Changing a nanobody against a HIT domain-containing protein

Our target is a HIT domain-containing protein from the Parcubacteria group: MEENCVFCSSRAEGGRTIFETEHFLLIYDNFPVSKGHALIVSKRHVLSMFELNSWEWCNLSAMVLSAKAYLDKIFHPDGYNVGINCGEAAGQTVFHLHIHVIPRYKGDVTDPRGGIRNLKKSLVPYLVRES

Our starting binder is a nanobody: QVQLVESGGGLVQPGGSLRLSCAASGSVDNIVIVGWYRQAPGEQRESVASMYLDRFPFYADSVKGRFTISRDNAKNTVALQMNSLKPEDTAVYYCHAGQLEGPEVRHYWGQGTQVTVSS

The predicted pose of the binder on its target:
Amino acid sequence: MEENCVFCSSRAEGGRTIFETEHFLLIYDNFPVSKGHALIVSKRHVLSMFELNSWEWCNLSAMVLSAKAYLDKIFHPDGYNVGINCGEAAGQTVFHLHIHVIPRYKGDVTDPRGGIRNLKKSLVPYLVRES
Amino acid sequence: QVQLVESGGGLVQPGGSLRLSCAASGSVDNIVIVGWYRQAPGEQRESVASMYLDRFPFYADSVKGRFTISRDNAKNTVALQMNSLKPEDTAVYYCHAGQLEGPEVRHYWGQGTQVTVSS
């Protein structure tokens, strides 16, 4: 299981690795959906954020802020989607915790409204904007 | 192109303090990450403290509240203040720097300095 995990062998010395702490790595995604798409990867082999202890949770919040600061400096995005697929039902395909930090740029899609709300059911613009 | 030289290691009694220092030289522009790692005999090297652009210092669980990382950009030095030292802190301590090269980071390591905490 761990021998077949693409994230268990990740360390500071790879060209994709941006930043390393005791608990997490910041790396670029191999299949980016946007310029600067990065992952925060747990060093401990756990499936989801719900298996993190309280100290790891504090570290994760700081890692998200550090990722944003780094990506802002290099790519100057106009916004971000930050998210985690927890479990197969939510689309998780690699069973090792990784947080997507996805830089967004004005015009990168026709209508970005709704964002994460579109995952299961397409956003109905009338209900979102007027309610 | 970046050389890192550590100093300040040594032998200290439990409960004591040491201050490690790391001087960076060479092509030192765009060093955006600094840190300290340690390695005890027979163990993997582990991150002790690190930070990006003087923000959000990260510490290993075992040293939180006892160690403080700091950076003097004018002198291109990084320090690790180690207080309340314990025998389990005994290790070789390595300075680390990350230099921005385009969108990627090139990582550099010092040769290490020995810290021994012995009762």

The site is largely hydrophobic, formed by target F19 on a strand and a helix bearing A62, L65, A69, Y70 and I74. Much of the contact comes from the binder's CDR2 and CDR3 loops. We number each chain sequentially, without an antibody scheme.

All structures and binding effects here are computed, not measured, and may be mistaken. Each candidate is built from and compared with the best design so far, which we call the template.

If we introduce I33W+F56I, we see looser predicted binding. In the template, binder I33 rests on target F19, and binder F56 on target L65. The candidate has no reliable pose, so we cannot separate added bulk at one spot from a lost ring at the other.

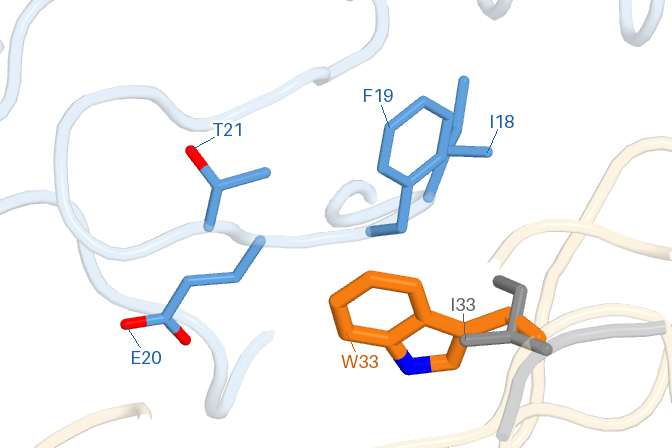
I33W beside target F19 and E20, with the old side chain gray, the new one orange and target residues blue. These views use one predicted model apiece and draw its polar contacts as dashes; the text counts only contacts that most of the models share.

Predicted binding, given S50L+R55Y+F58I, drops. Binder S50 hydrogen-bonds to the backbone of target E20, which a leucine side chain cannot do. Binder F58 covers target F19, T21, A62 and M63, while binder R55 is peripheral. Losing the hydroxyl or the ring could matter, but the new contacts are uncertain.

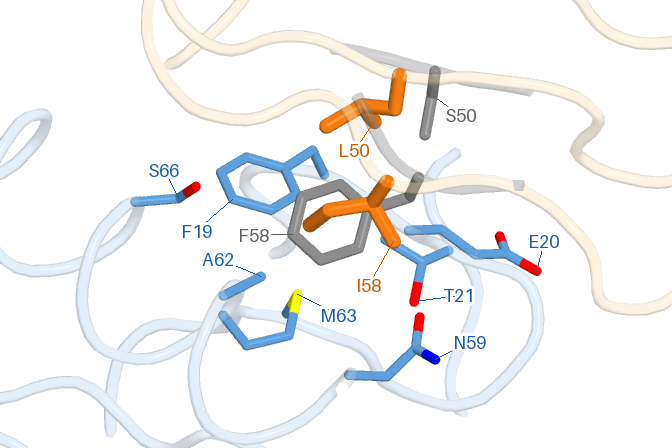
F58I and S50L near target F19, E20, T21 and M63.

The computed effect of I33E+F58Y+Y59F is a reduction in binding. Binder Y59 only grazes target E22, whereas the other mutations bring a charge and a hydroxyl toward target F19. Burying polar groups may be costly, though we have no dependable pose to check.

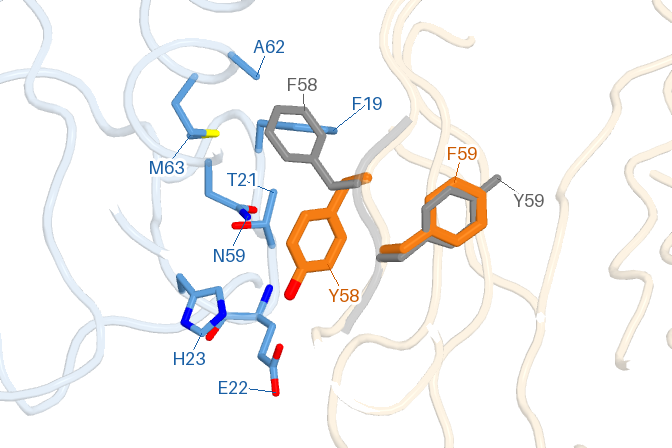
F58Y and Y59F, laid onto the template's pose, near target F19, T21 and E22.

With Y52F+R106E, the binder is predicted to hold the target more firmly. Without its hydroxyl, binder residue 52 keeps target F19 and Y70 and trades A69 for L26 and S66. Binder L53 also gains target A69 and Y70. Binder residue 106 makes no lasting contact either way, so a better-seated ring is the likely, though unisolated, cause. This becomes our template.

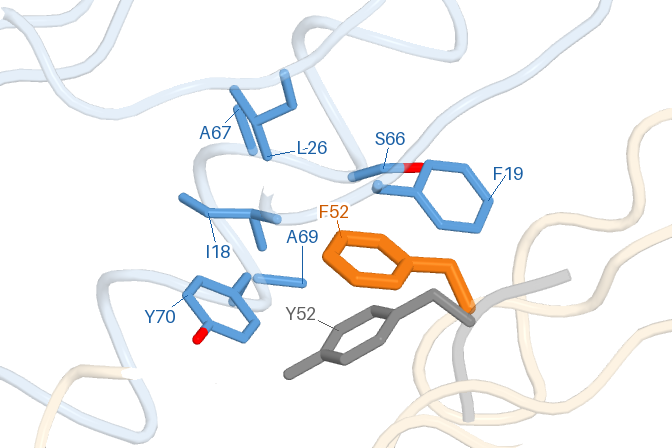
Y52F among target F19, L26, S66 and Y70.

If we introduce F58N+P103F, we see looser modelled binding. Binder P103 touches target F75 and bonds through its backbone to target Y28, but we cannot place its replacement with confidence. At binder position 58, a small polar amide seems a poor substitute for a broadly packed ring.

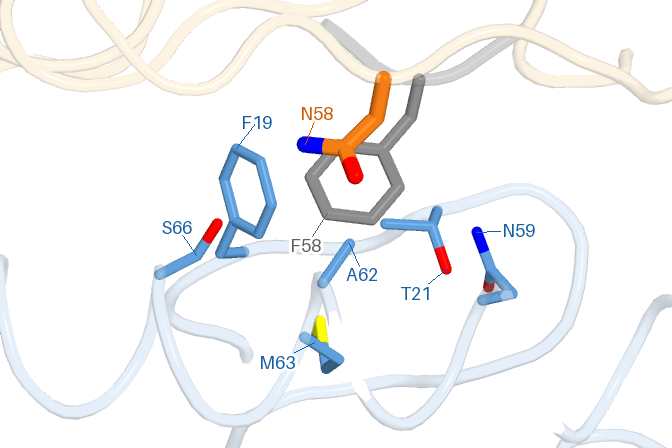
F58N facing target F19, T21, A62 and M63.

Predicted binding, given P103F+E104Y, rises sharply. Binder F103 reaches target I74 as well as F75, and its backbone bonds to target Y70 as well as Y28. Where binder E104 merely brushed target Y70, tyrosine lies against target Y28. Elsewhere, binder F56 gains target A69 and binder K64 leaves target W55. Either new ring could help on this aromatic patch, and we carry both forward.

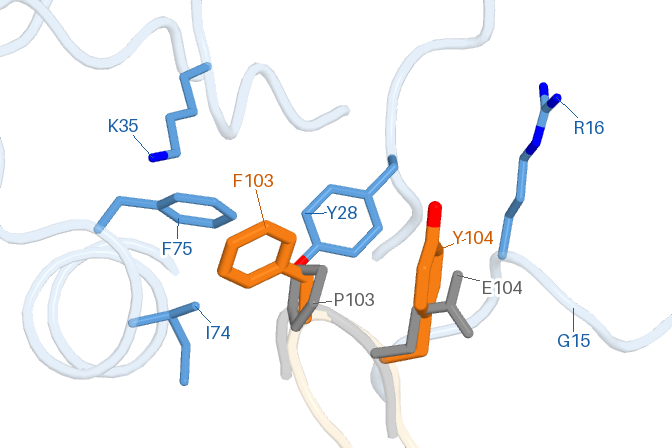
P103F and E104Y near target Y28, I74 and F75.

The expected effect of L53N+H107K is a large reduction in binding. Binder L53 sits against target A69 and Y70, and binder H107 hydrogen-bonds to the backbone of target T17. A polar amide and a flexible lysine may serve these roles poorly, but no trustworthy pose emerges.

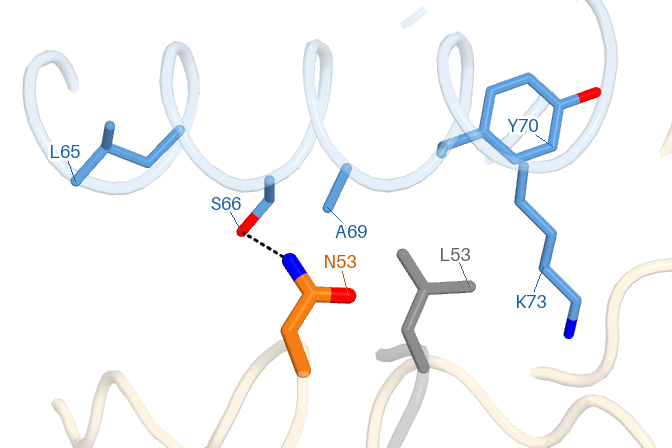
L53N beside target A69, Y70 and K73.

With P57I+E101R+F103P, the binder grips more firmly in the prediction. The restored proline gives up target I74 but keeps F75 and both backbone hydrogen bonds. Binder positions 57 and 101 have no stable contact before or after, so the contacts do not explain the gain. This is our new template, still carrying Y104.

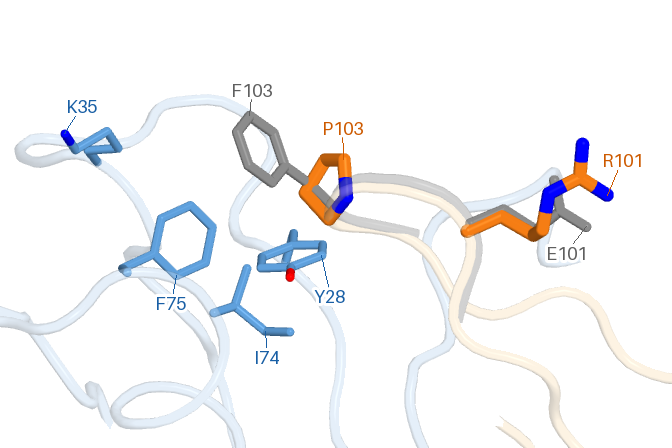
F103P and E101R, with target Y28, I74 and F75.

If we introduce V32I+F56L, the prediction is looser binding. Binder residue 32 goes from skimming target K73 to resting on Y70. However, binder F56 spans target L65, S66 and A69, and leucine keeps only S66, while binder F52 loses target L26. The lost packing probably outweighs the gain.

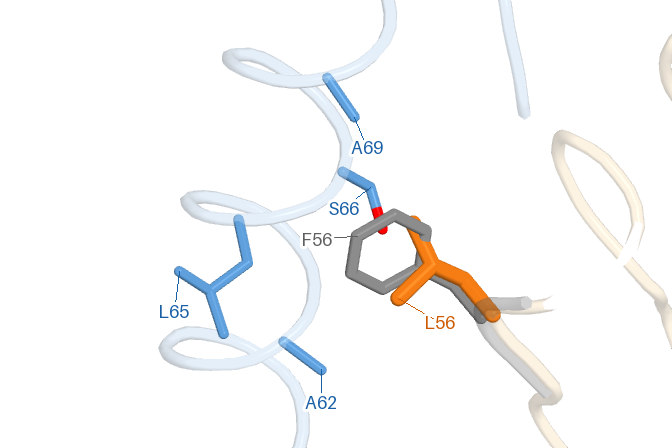
F56L against target L65, S66 and A69.

Modelled binding, given P103F+Y104R, stays about level. Binder residue 104 loses its packing on target Y28, while binder F103 picks up packing there. One ring may be standing in for the other. We keep the template.

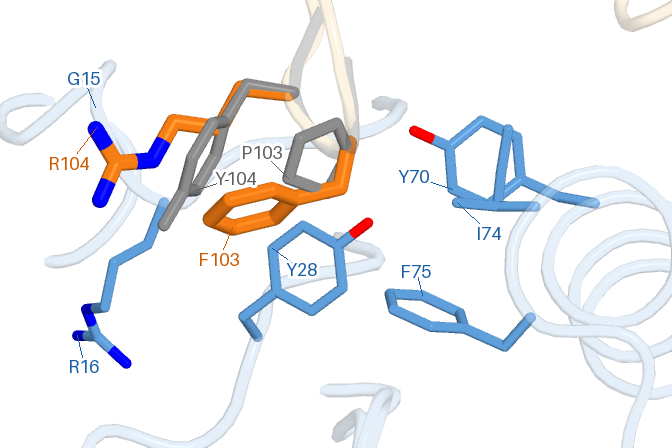
P103F and Y104R near target G15, Y28 and F75.

The predicted effect of V32N+H107F is a steep reduction in binding. Binder V32 hardly meets target K73, but binder H107 offers target T17 a hydrogen bond that a phenylalanine ring cannot. That loss is a plausible cause, although the candidate's placement is unresolved.

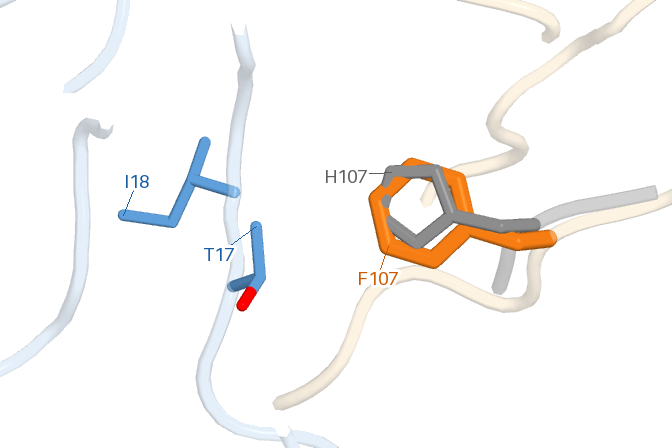
H107F, laid onto the template's pose, beside target T17 and I18.

With F58W+P103Y, the binder is expected to hold less firmly. Both larger residues keep their predecessors' partners, and binder D61 and K64 gain contacts with target W55. Binder F52 loses target L26, perhaps through crowding, but the contacts give no clear explanation.

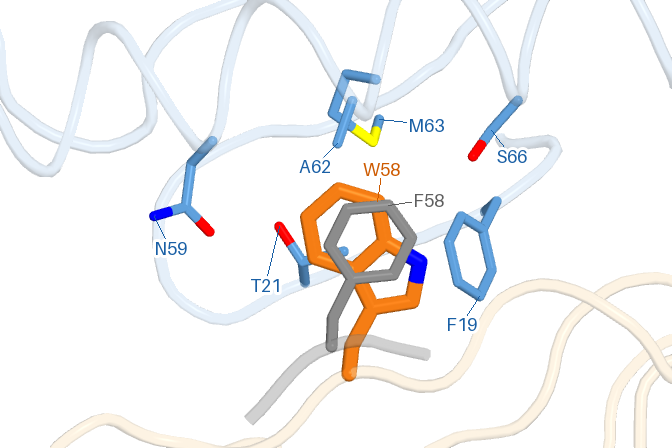
F58W over target F19, T21, N59, A62 and M63.

If we introduce F56L+Y59W+Y104R, we see much looser computed binding. Binder L56 again keeps only target S66, and binder residue 59 remains marginal. Binder R104 exchanges packing on target Y28 for a hydrogen bond to the backbone of G15. Target L26, N59 and F75 also lose packing, which the new bond apparently cannot repay.

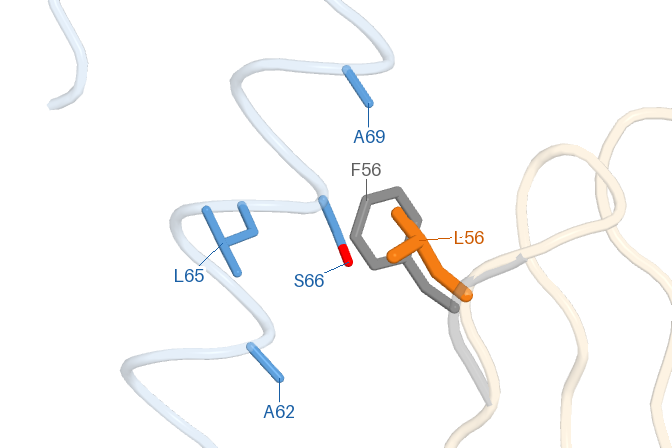
F56L alongside target A62, L65, S66 and A69.

Predicted binding, given F56K+L100V, drops steeply. The charged lysine scarcely reaches the helix that the ring covered, and the shorter valine keeps target I74 but loses Y70. Binder F52, L53 and Y104 also shed contacts, suggesting that the wider interface loosens.

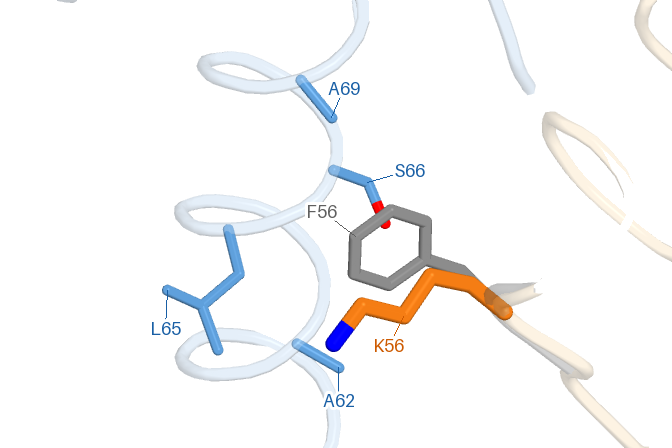
F56K near target L65, S66 and A69.

The computed effect of I33V+R55M is roughly neutral. Valine still meets target F19, and methionine gives up only a glancing touch on target A69. Binder S50 and F52 lose target F19 and L26 respectively, so losing L26 need not be costly. The template stays.

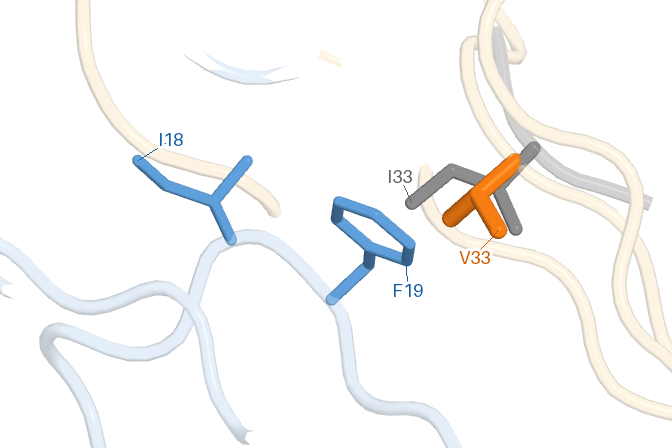
I33V beside target I18 and F19.

With L53P+F56Y, the modelled hold is far weaker. Both original side chains lie along the target helix around A69. Proline may distort CDR2, and tyrosine adds a hydroxyl near nonpolar surface, but without a credible pose we cannot apportion the loss.

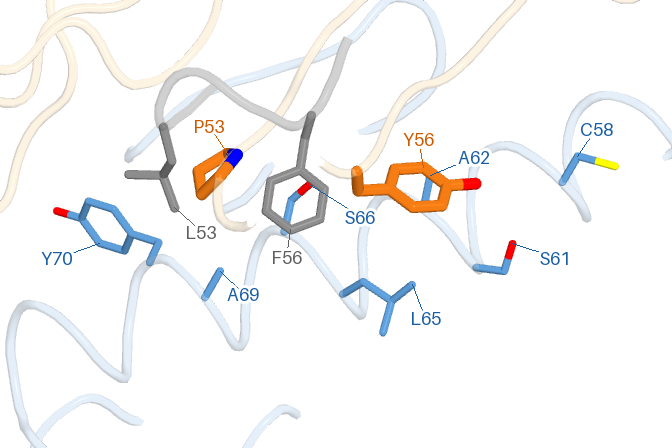
F56Y and L53P near target L65, S66, A69 and Y70.

If we introduce F58I+Y104S, we see much looser predicted binding. These mutations remove the rings covering the target's F19 patch and its Y28. The new contacts are unknown, but smaller side chains plausibly leave both surfaces poorly covered.

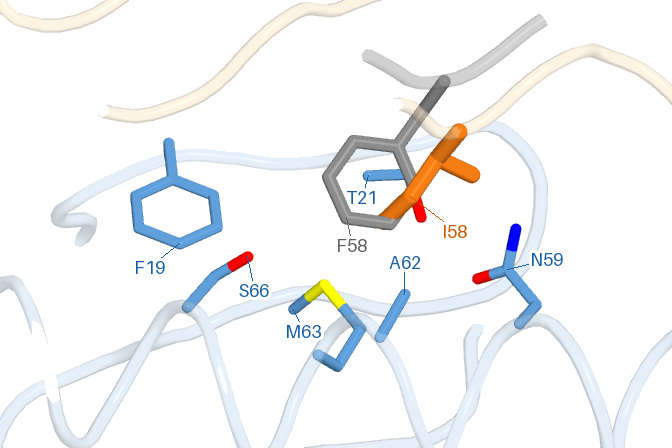
F58I facing target F19, T21, A62 and M63.

Our best design therefore carries Y52F+P57I+E101R+E104Y+R106E. It has a confidently modelled interface and is predicted to bind far better than the start.

Here is its sequence: QVQLVESGGGLVQPGGSLRLSCAASGSVDNIVIVGWYRQAPGEQRESVASMFLDRFIFYADSVKGRFTISRDNAKNTVALQMNSLKPEDTAVYYCHAGQLRGPYVEHYWGQGTQVTVSS

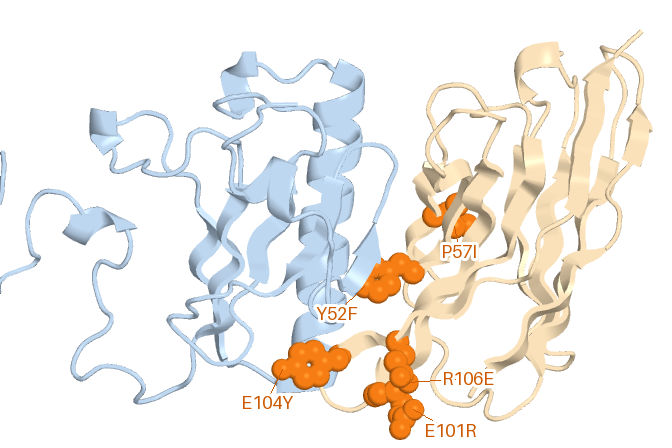
The final complex, with the target pale blue, the binder pale orange and side chains that differ from the start as orange spheres.

So what does this target want? The predictions favor a hydrophobic CDR2, with binder F52, L53, F56 and F58 covering target F19 and the neighboring helix. In CDR3, they favor binder L100 against target Y70 and I74, backbone hydrogen bonds from binder position 103, and a ring such as binder Y104 against target Y28. Polar anchors persist too, with binder H107 bonding to target T17, and the untested binder Y37 and D61 to target E20 and H23.

Because the mutations always come in groups, single-position lessons remain inferences. Still, the predictions favor keeping a modest aliphatic residue at binder position 33, and avoiding replacement of binder F56, F58 or H107, proline or asparagine at 53, and charged side chains over the hydrophobic patch.